Side-chain swaps in an antibody Fv modelled against otoconin-22

The target was the phospholipase A2 homolog otoconin-22 from Xenopus laevis.

Target sequence (residues written without a prefix): TPAQFDEMIKVTTIIYGLANFSDYGCHCGLNNQGMPVDDIDWCCHSQDCCYNKAEMSGCNPVTQTYRFYVEEQKKVECMKASNRCEKMICECDEKAANCFRKELEDYNIYFRNFSSLGACRGPRPFC

Starting Fv (heavy chain H: and light chain L:, each numbered sequentially): VH: EVQLVESGGGLVQPGGSLRLSCAASGFTVSKYPIHWVRQAPGKGLEWVGLILSSQDITIYDPKFQDRATISADNSKNTAYLQMNSLRAEDTAVYYCARIRKLSLLYWGQGTLVTVSS VL: DIQMTQSPSSLSASVGDRVTITCRASRDIEKYLNWYQQKPGKAPKVLIYYADNLLEGVPSRFSGSGSGTDYTLTISSLQPEDFATYYCLQNLELPLTFGQGTKVEIK

All structures and effects on binding described here were predicted by computation, and none should be taken as an experimental result.

Variant 1. The swap L:Y50->E replaced a CDR-L2 tyrosine that lay against I15 of the target. It is best thought of as a large downgrade to predicted binding relative to the starting design, which remained the parent. The complex could no longer be modelled with confidence. A plausible reason was that a carboxylate is costly to strip of water and gains nothing from a hydrocarbon neighbour such as I15.

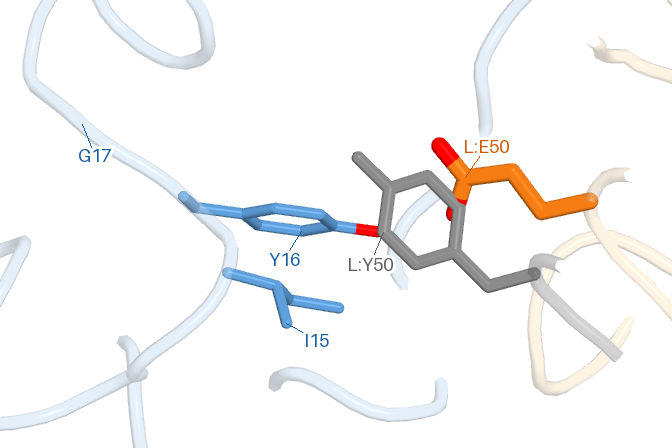
L:Y50->E near I15, Y16 and G17, with the old side chain in gray, the new one in orange and target residues in blue. The close-ups each come from a single predicted structure, whose polar contacts are dashed; the discussion ignores those that don't recur across predictions.

Variant 2. In CDR-L1, L:Y32->L exchanged a ring that rested on I109 for a branched aliphatic side chain. Once the swap was made, the binder was predicted to grip the target about as tightly as the parent did, and the parent was kept. The leucine touched both I109 and L18. H:L102 and L:Y50 also reached L18, while H:L102 left Y16. Either hydrophobic side chain appeared adequate here, with contacts redistributed for no net benefit.

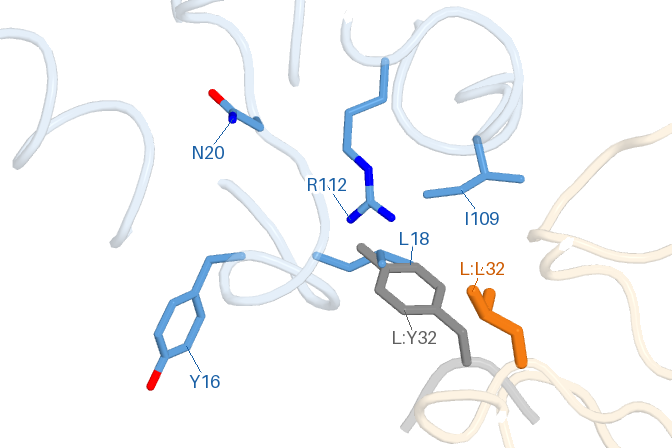
L:Y32->L with Y16, L18, N20, I109 and R112.

Variant 3. L:N91->T altered a CDR-L3 residue that only grazed I109. With this swap, predicted binding came out about equal to that of the parent, which was retained. Threonine made the same marginal contact, suggesting that one small polar side chain served as well as another.

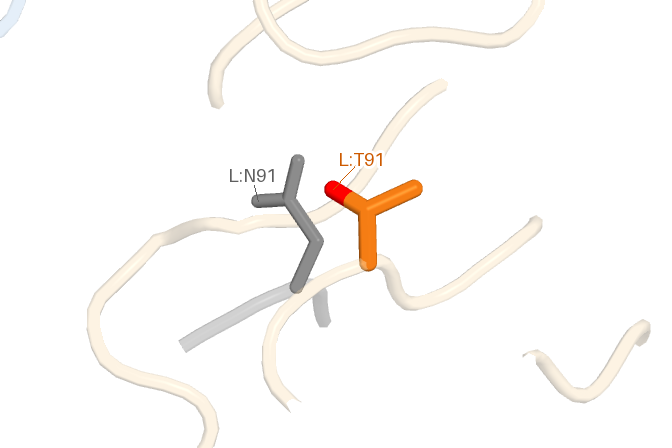
L:N91->T, with no target residue near enough to be drawn.

Variant 4. Three swaps were made together: H:L52->F, H:Q55->F and L:Y50->T. In CDR-H2, H:L52 had packed against F111 and F114, and H:Q55 against V37 and F114, while L:Y50 had contacted I15. Introduced into this binder, the set was a predicted improvement for binding, and it became the parent. H:F52 added V37 to its partners, H:F55 added M35 and A119, and L:T50 sat against L18 instead of I15. Elsewhere, H:I99 met Y110, L:Y32 packed on L18 and hydrogen-bonded to its backbone, and the salt bridge from H:K31 to D39 was lost. The phenylalanines probably covered the nonpolar patch around V37 and F114 more fully, although no single swap could be credited. The result also suggested that L:50 could do without a ring, pointing to charge as the difficulty in variant 1.

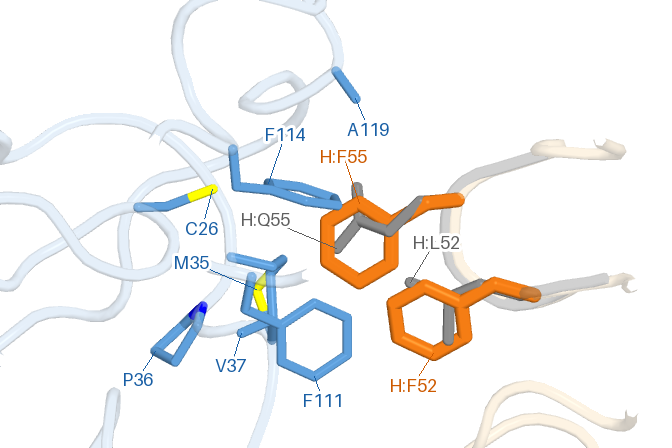
H:Q55->F and H:L52->F with C26, M35, P36, V37, F111, F114 and A119.

Variant 5. H:H35->G removed the side chain of a CDR-H1 histidine that made only slight contact with Y110. With the swap introduced, the computed affinity for the target fell sharply, and it was discarded. No reliable binding arrangement emerged. So small a contact did not explain the loss. This position usually lies close to the junction of the two variable domains, so glycine may have left a cavity or loosened the support beneath the loops.

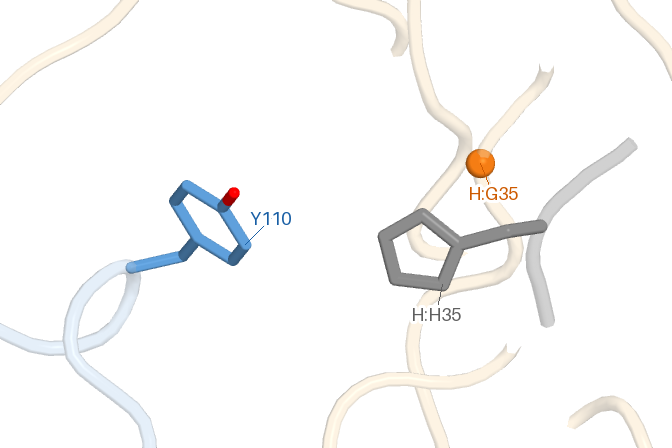
H:H35->G with Y110.

Variant 6. At the base of CDR-H3, H:R98->S replaced an arginine that formed a salt bridge with D106. The swap amounted to a major downgrade to modelled binding and was not kept. The placement of the Fv on the target became uncertain. Serine has neither the reach nor the charge to pair with D106, and losing that pairing was the likely cause.

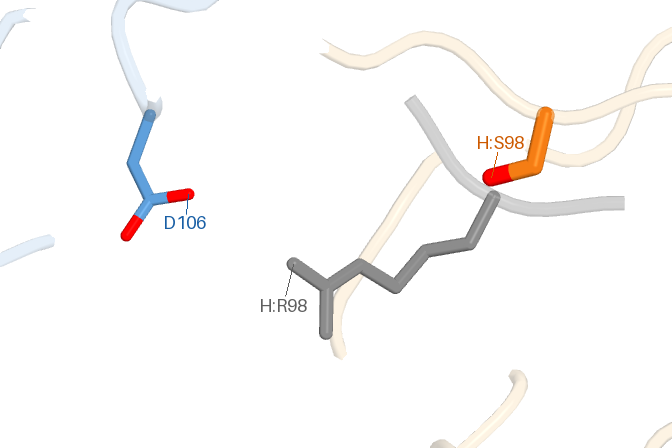
H:R98->S with D106.

Variant 7. L:L55->I in CDR-L2 was combined with L:N91->I in CDR-L3. L:L55 had no persistent contact with the target, and in the current parent L:N91 hydrogen-bonded through its backbone to Y110. Once both swaps were made, the binder was expected to hold the target more tightly than the parent did, and both were carried forward. L:I55 still had no lasting contact, and L:I91 kept the backbone bond, so the contacts did not account for the gain. Better packing within the Fv was one possibility, but the two swaps were not tested separately.

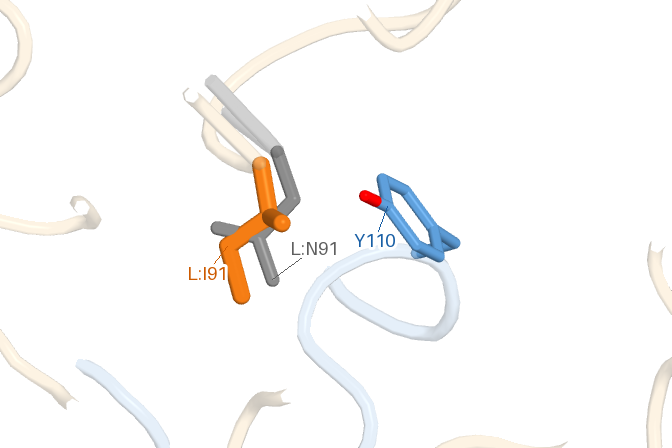
L:N91->I with Y110.

Variant 8. H:P33->L changed a CDR-H1 proline that lay against F111. With leucine, predicted binding came out stronger than for the parent, and this variant took its place. H:L33 contacted Y110 as well as F111, while H:I99 lost its contact with Y110. A somewhat longer, flexible hydrocarbon side chain seemed to fit well against the two adjacent rings of this target helix.

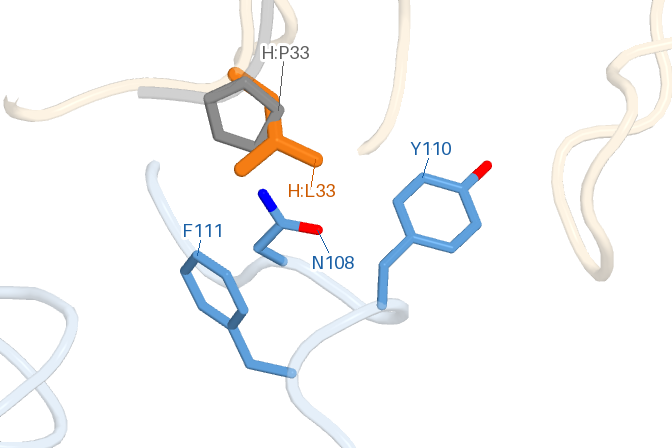
H:P33->L with N108, Y110 and F111.

Variant 9. L:K31->R exchanged one basic residue for another in CDR-L1, where the lysine had brushed L18. In this binder the swap was a neutral change for predicted binding, and it was not adopted. The arginine made no steady contact with the target, consistent with a peripheral position that contributed little.

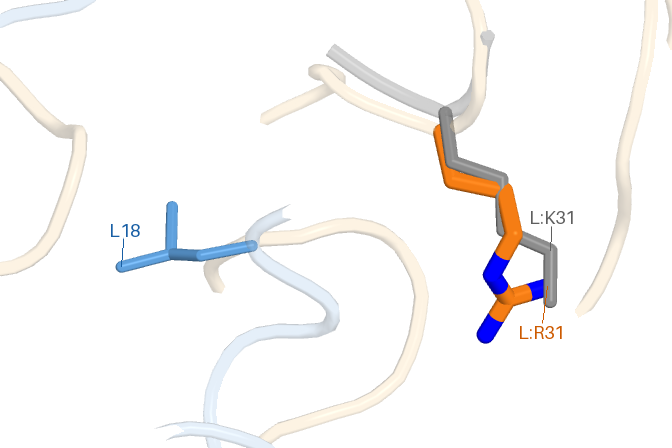
L:K31->R with L18.

Variant 10. In CDR-L3, L:L96->Y replaced a leucine in marginal contact with Y110. With the tyrosine introduced, the modelled affinity rose, and the variant became the parent. L:Y96 itself only skimmed N108 and I109. The salt bridge from L:E30 to R112, present at the start but since lost, returned. Meanwhile H:F52 lost F114, and the backbone of L:I91 lost its bond to Y110. The benefit may have come from a small change in how the Fv sat on the helix, but these mixed changes gave no clear explanation.

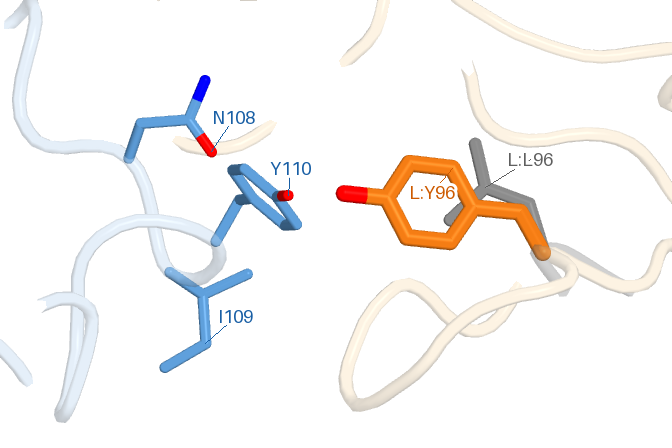
L:L96->Y with N108, I109 and Y110.

Variant 11. L:N53->M altered a CDR-L2 asparagine that lightly touched I15 and Y16. It could be regarded as a neutral swap for predicted binding, and the parent stood. Methionine kept only a faint contact with I15, so its longer nonpolar side chain apparently found little surface to bury.

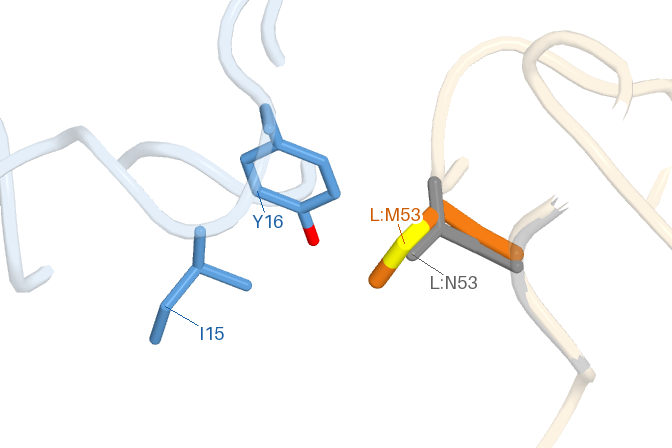
L:N53->M with I15 and Y16.

Variant 12. L:N53->I placed a branched side chain at the same position beside I15 and Y16. Once this swap was made, the binder was computed to grip about as tightly as the parent, which was again kept. Isoleucine likewise just grazed I15. Together with variant 11, this suggested that the position lay too far toward the rim for hydrophobicity to matter.

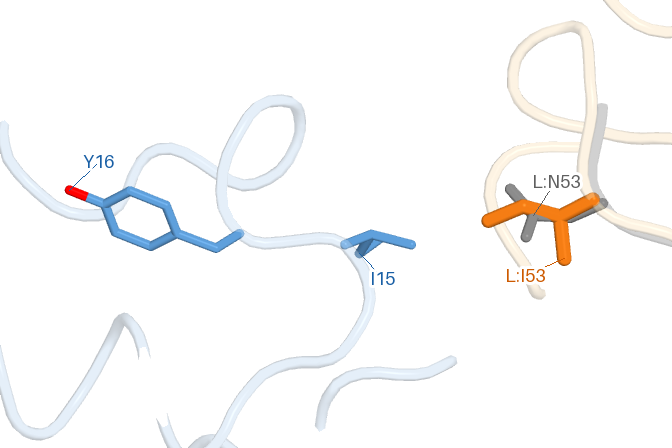
L:N53->I with I15 and Y16.

Variant 13. H:F55->K, H:K101->R and L:Y96->R were introduced together. H:F55 had covered M35, V37, F114 and A119, and L:Y96 had lightly touched N108 and I109. In CDR-H3, H:K101 had engaged E105 through packing, a salt bridge and a hydrogen bond between the two backbones. With these swaps, predicted binding came out far weaker than for the parent, and all were dropped. No dependable model of the complex was obtained. Lysine on the nonpolar patch was a likely culprit, as was arginine near I109, whereas H:K101->R at least preserved the charge. Their individual effects could not be separated.

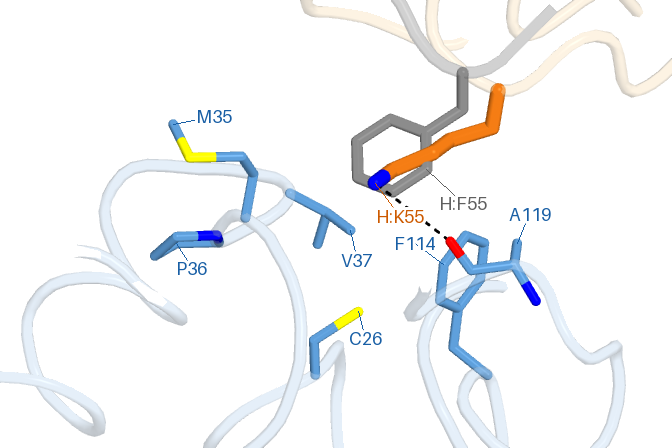
H:F55->K with C26, M35, P36, V37, F114 and A119.

Variant 14. H:L33->Y put an aromatic ring in place of the leucine that packed against Y110 and F111. Introduced into this binder, it was a severe setback for predicted binding, and the leucine was retained. The tyrosine still touched both rings. L:Y96 gained packing on Y110 and L:I91 regained its backbone bond to that residue, but the salt bridge from L:E30 to R112 disappeared. The contacts alone did not explain so large a loss. Since leucine had outperformed both proline and tyrosine, the site probably had room for only a medium-sized side chain.

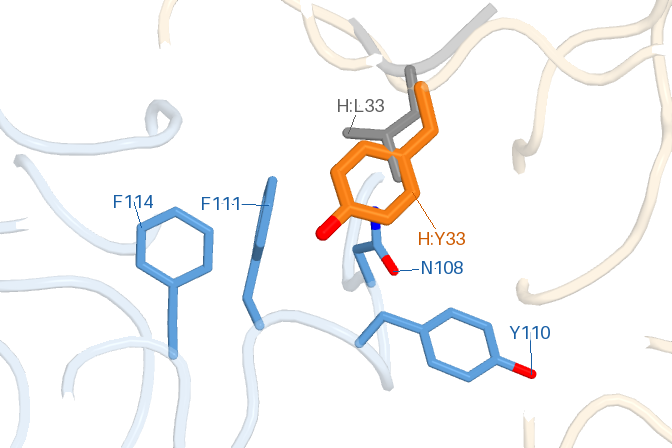
H:L33->Y with N108, Y110, F111 and F114.

Variant 15. H:Y32->H changed a CDR-H1 tyrosine that, in this parent, made only a glancing contact with D106. With histidine introduced, the predicted affinity held steady, and the parent was unchanged. The new ring touched D106 just as lightly, suggesting that neither side chain contributed much there.

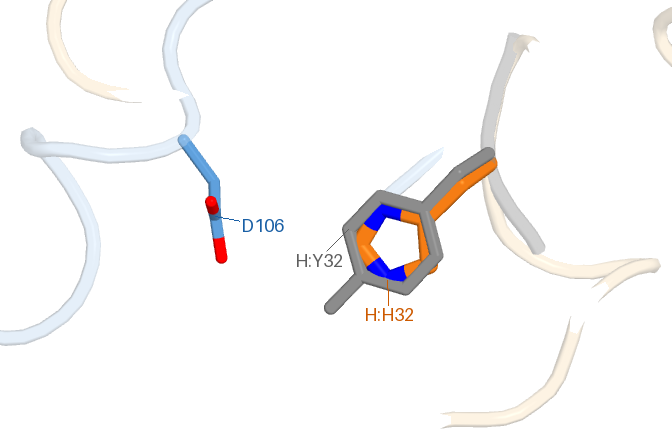
H:Y32->H with D106.

Variant 16. H:F55->Y, H:R98->L and L:L92->A were combined. H:F55 had packed on M35, V37, F114 and A119, H:R98 had paired with D106, and L:L92 in CDR-L3 had grazed I109 and R112. The set was a downgrade to predicted binding and was not adopted. H:Y55 kept V37 and F114, traded packing on M35 and A119 for C120 and R121, and hydrogen-bonded to the backbones of M35 and R121. Its own backbone also bonded to R121. H:L98 had no stable target contact, and L:A92 only brushed I109. H:Y32 now packed on and hydrogen-bonded to D106, and L:Y32 bonded to R112, which lost its salt bridge with L:E30. The new hydrogen bonds may have failed to make up for two lost salt bridges. That reading agreed with variant 6, although no swap was isolated here.

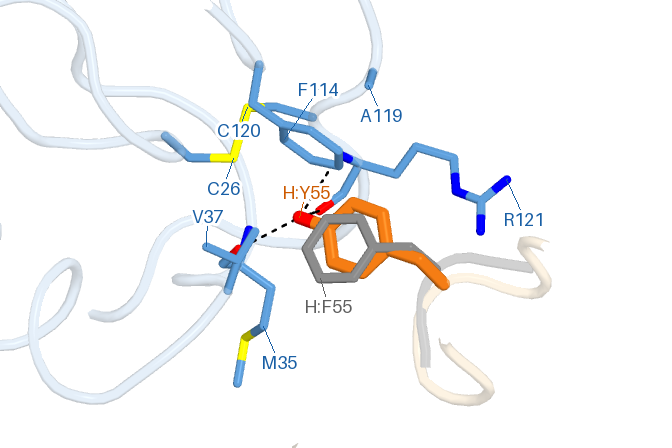
H:F55->Y with C26, M35, V37, F114, A119, C120 and R121.

The best design overall was variant 10, which carried H:P33->L, H:L52->F, H:Q55->F, L:Y50->T, L:L55->I, L:N91->I and L:L96->Y. Its interface was modelled with confidence, and its predicted binding was far stronger than that of the starting Fv.

Final sequence: VH: EVQLVESGGGLVQPGGSLRLSCAASGFTVSKYLIHWVRQAPGKGLEWVGLIFSSFDITIYDPKFQDRATISADNSKNTAYLQMNSLRAEDTAVYYCARIRKLSLLYWGQGTLVTVSS VL: DIQMTQSPSSLSASVGDRVTITCRASRDIEKYLNWYQQKPGKAPKVLIYTADNLIEGVPSRFSGSGSGTDYTLTISSLQPEDFATYYCLQILELPYTFGQGTKVEIK

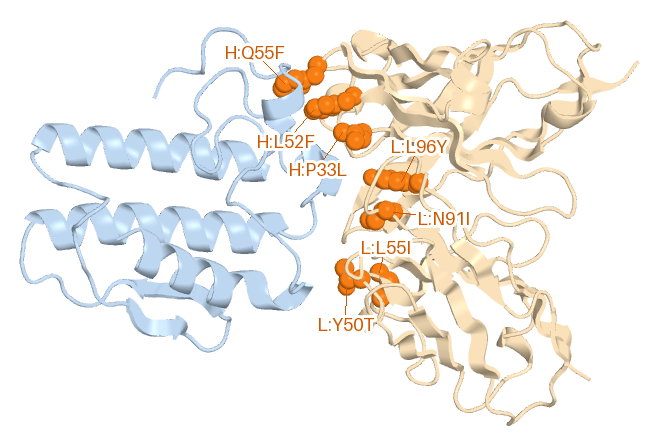
The whole final complex, with the target in pale blue, the binder in pale orange and side chains that differ from the start as orange spheres.

Taken together, the predictions favored hydrophobic coverage of the helical residues I109, Y110, F111 and F114 and the neighbouring M35, V37 and A119. This came from a medium-sized aliphatic residue at H:33 and phenylalanines at H:52 and H:55, supported by H:I57 on F114 and L:L94 on Y110. The acidic loop residues E105 and D106 were met by the basic H:R98, H:R100 and H:K101, with H:L102 on the adjacent Y107 and L:E30 opposite R112. Around Y16, L18 and I109, the favored side chains were uncharged: L:Y49, L:T50 and tyrosine or leucine at L:32. Tyrosine was preferred to leucine at L:96, while the swaps tried at L:31, L:53 and H:32 made little difference.

The predictions argued against glutamate at L:50, tyrosine at H:33, glycine at H:35 and loss of the arginine at H:98. Less directly, they also argued against positive charges at H:55 and L:96, beside the nonpolar surfaces of the target.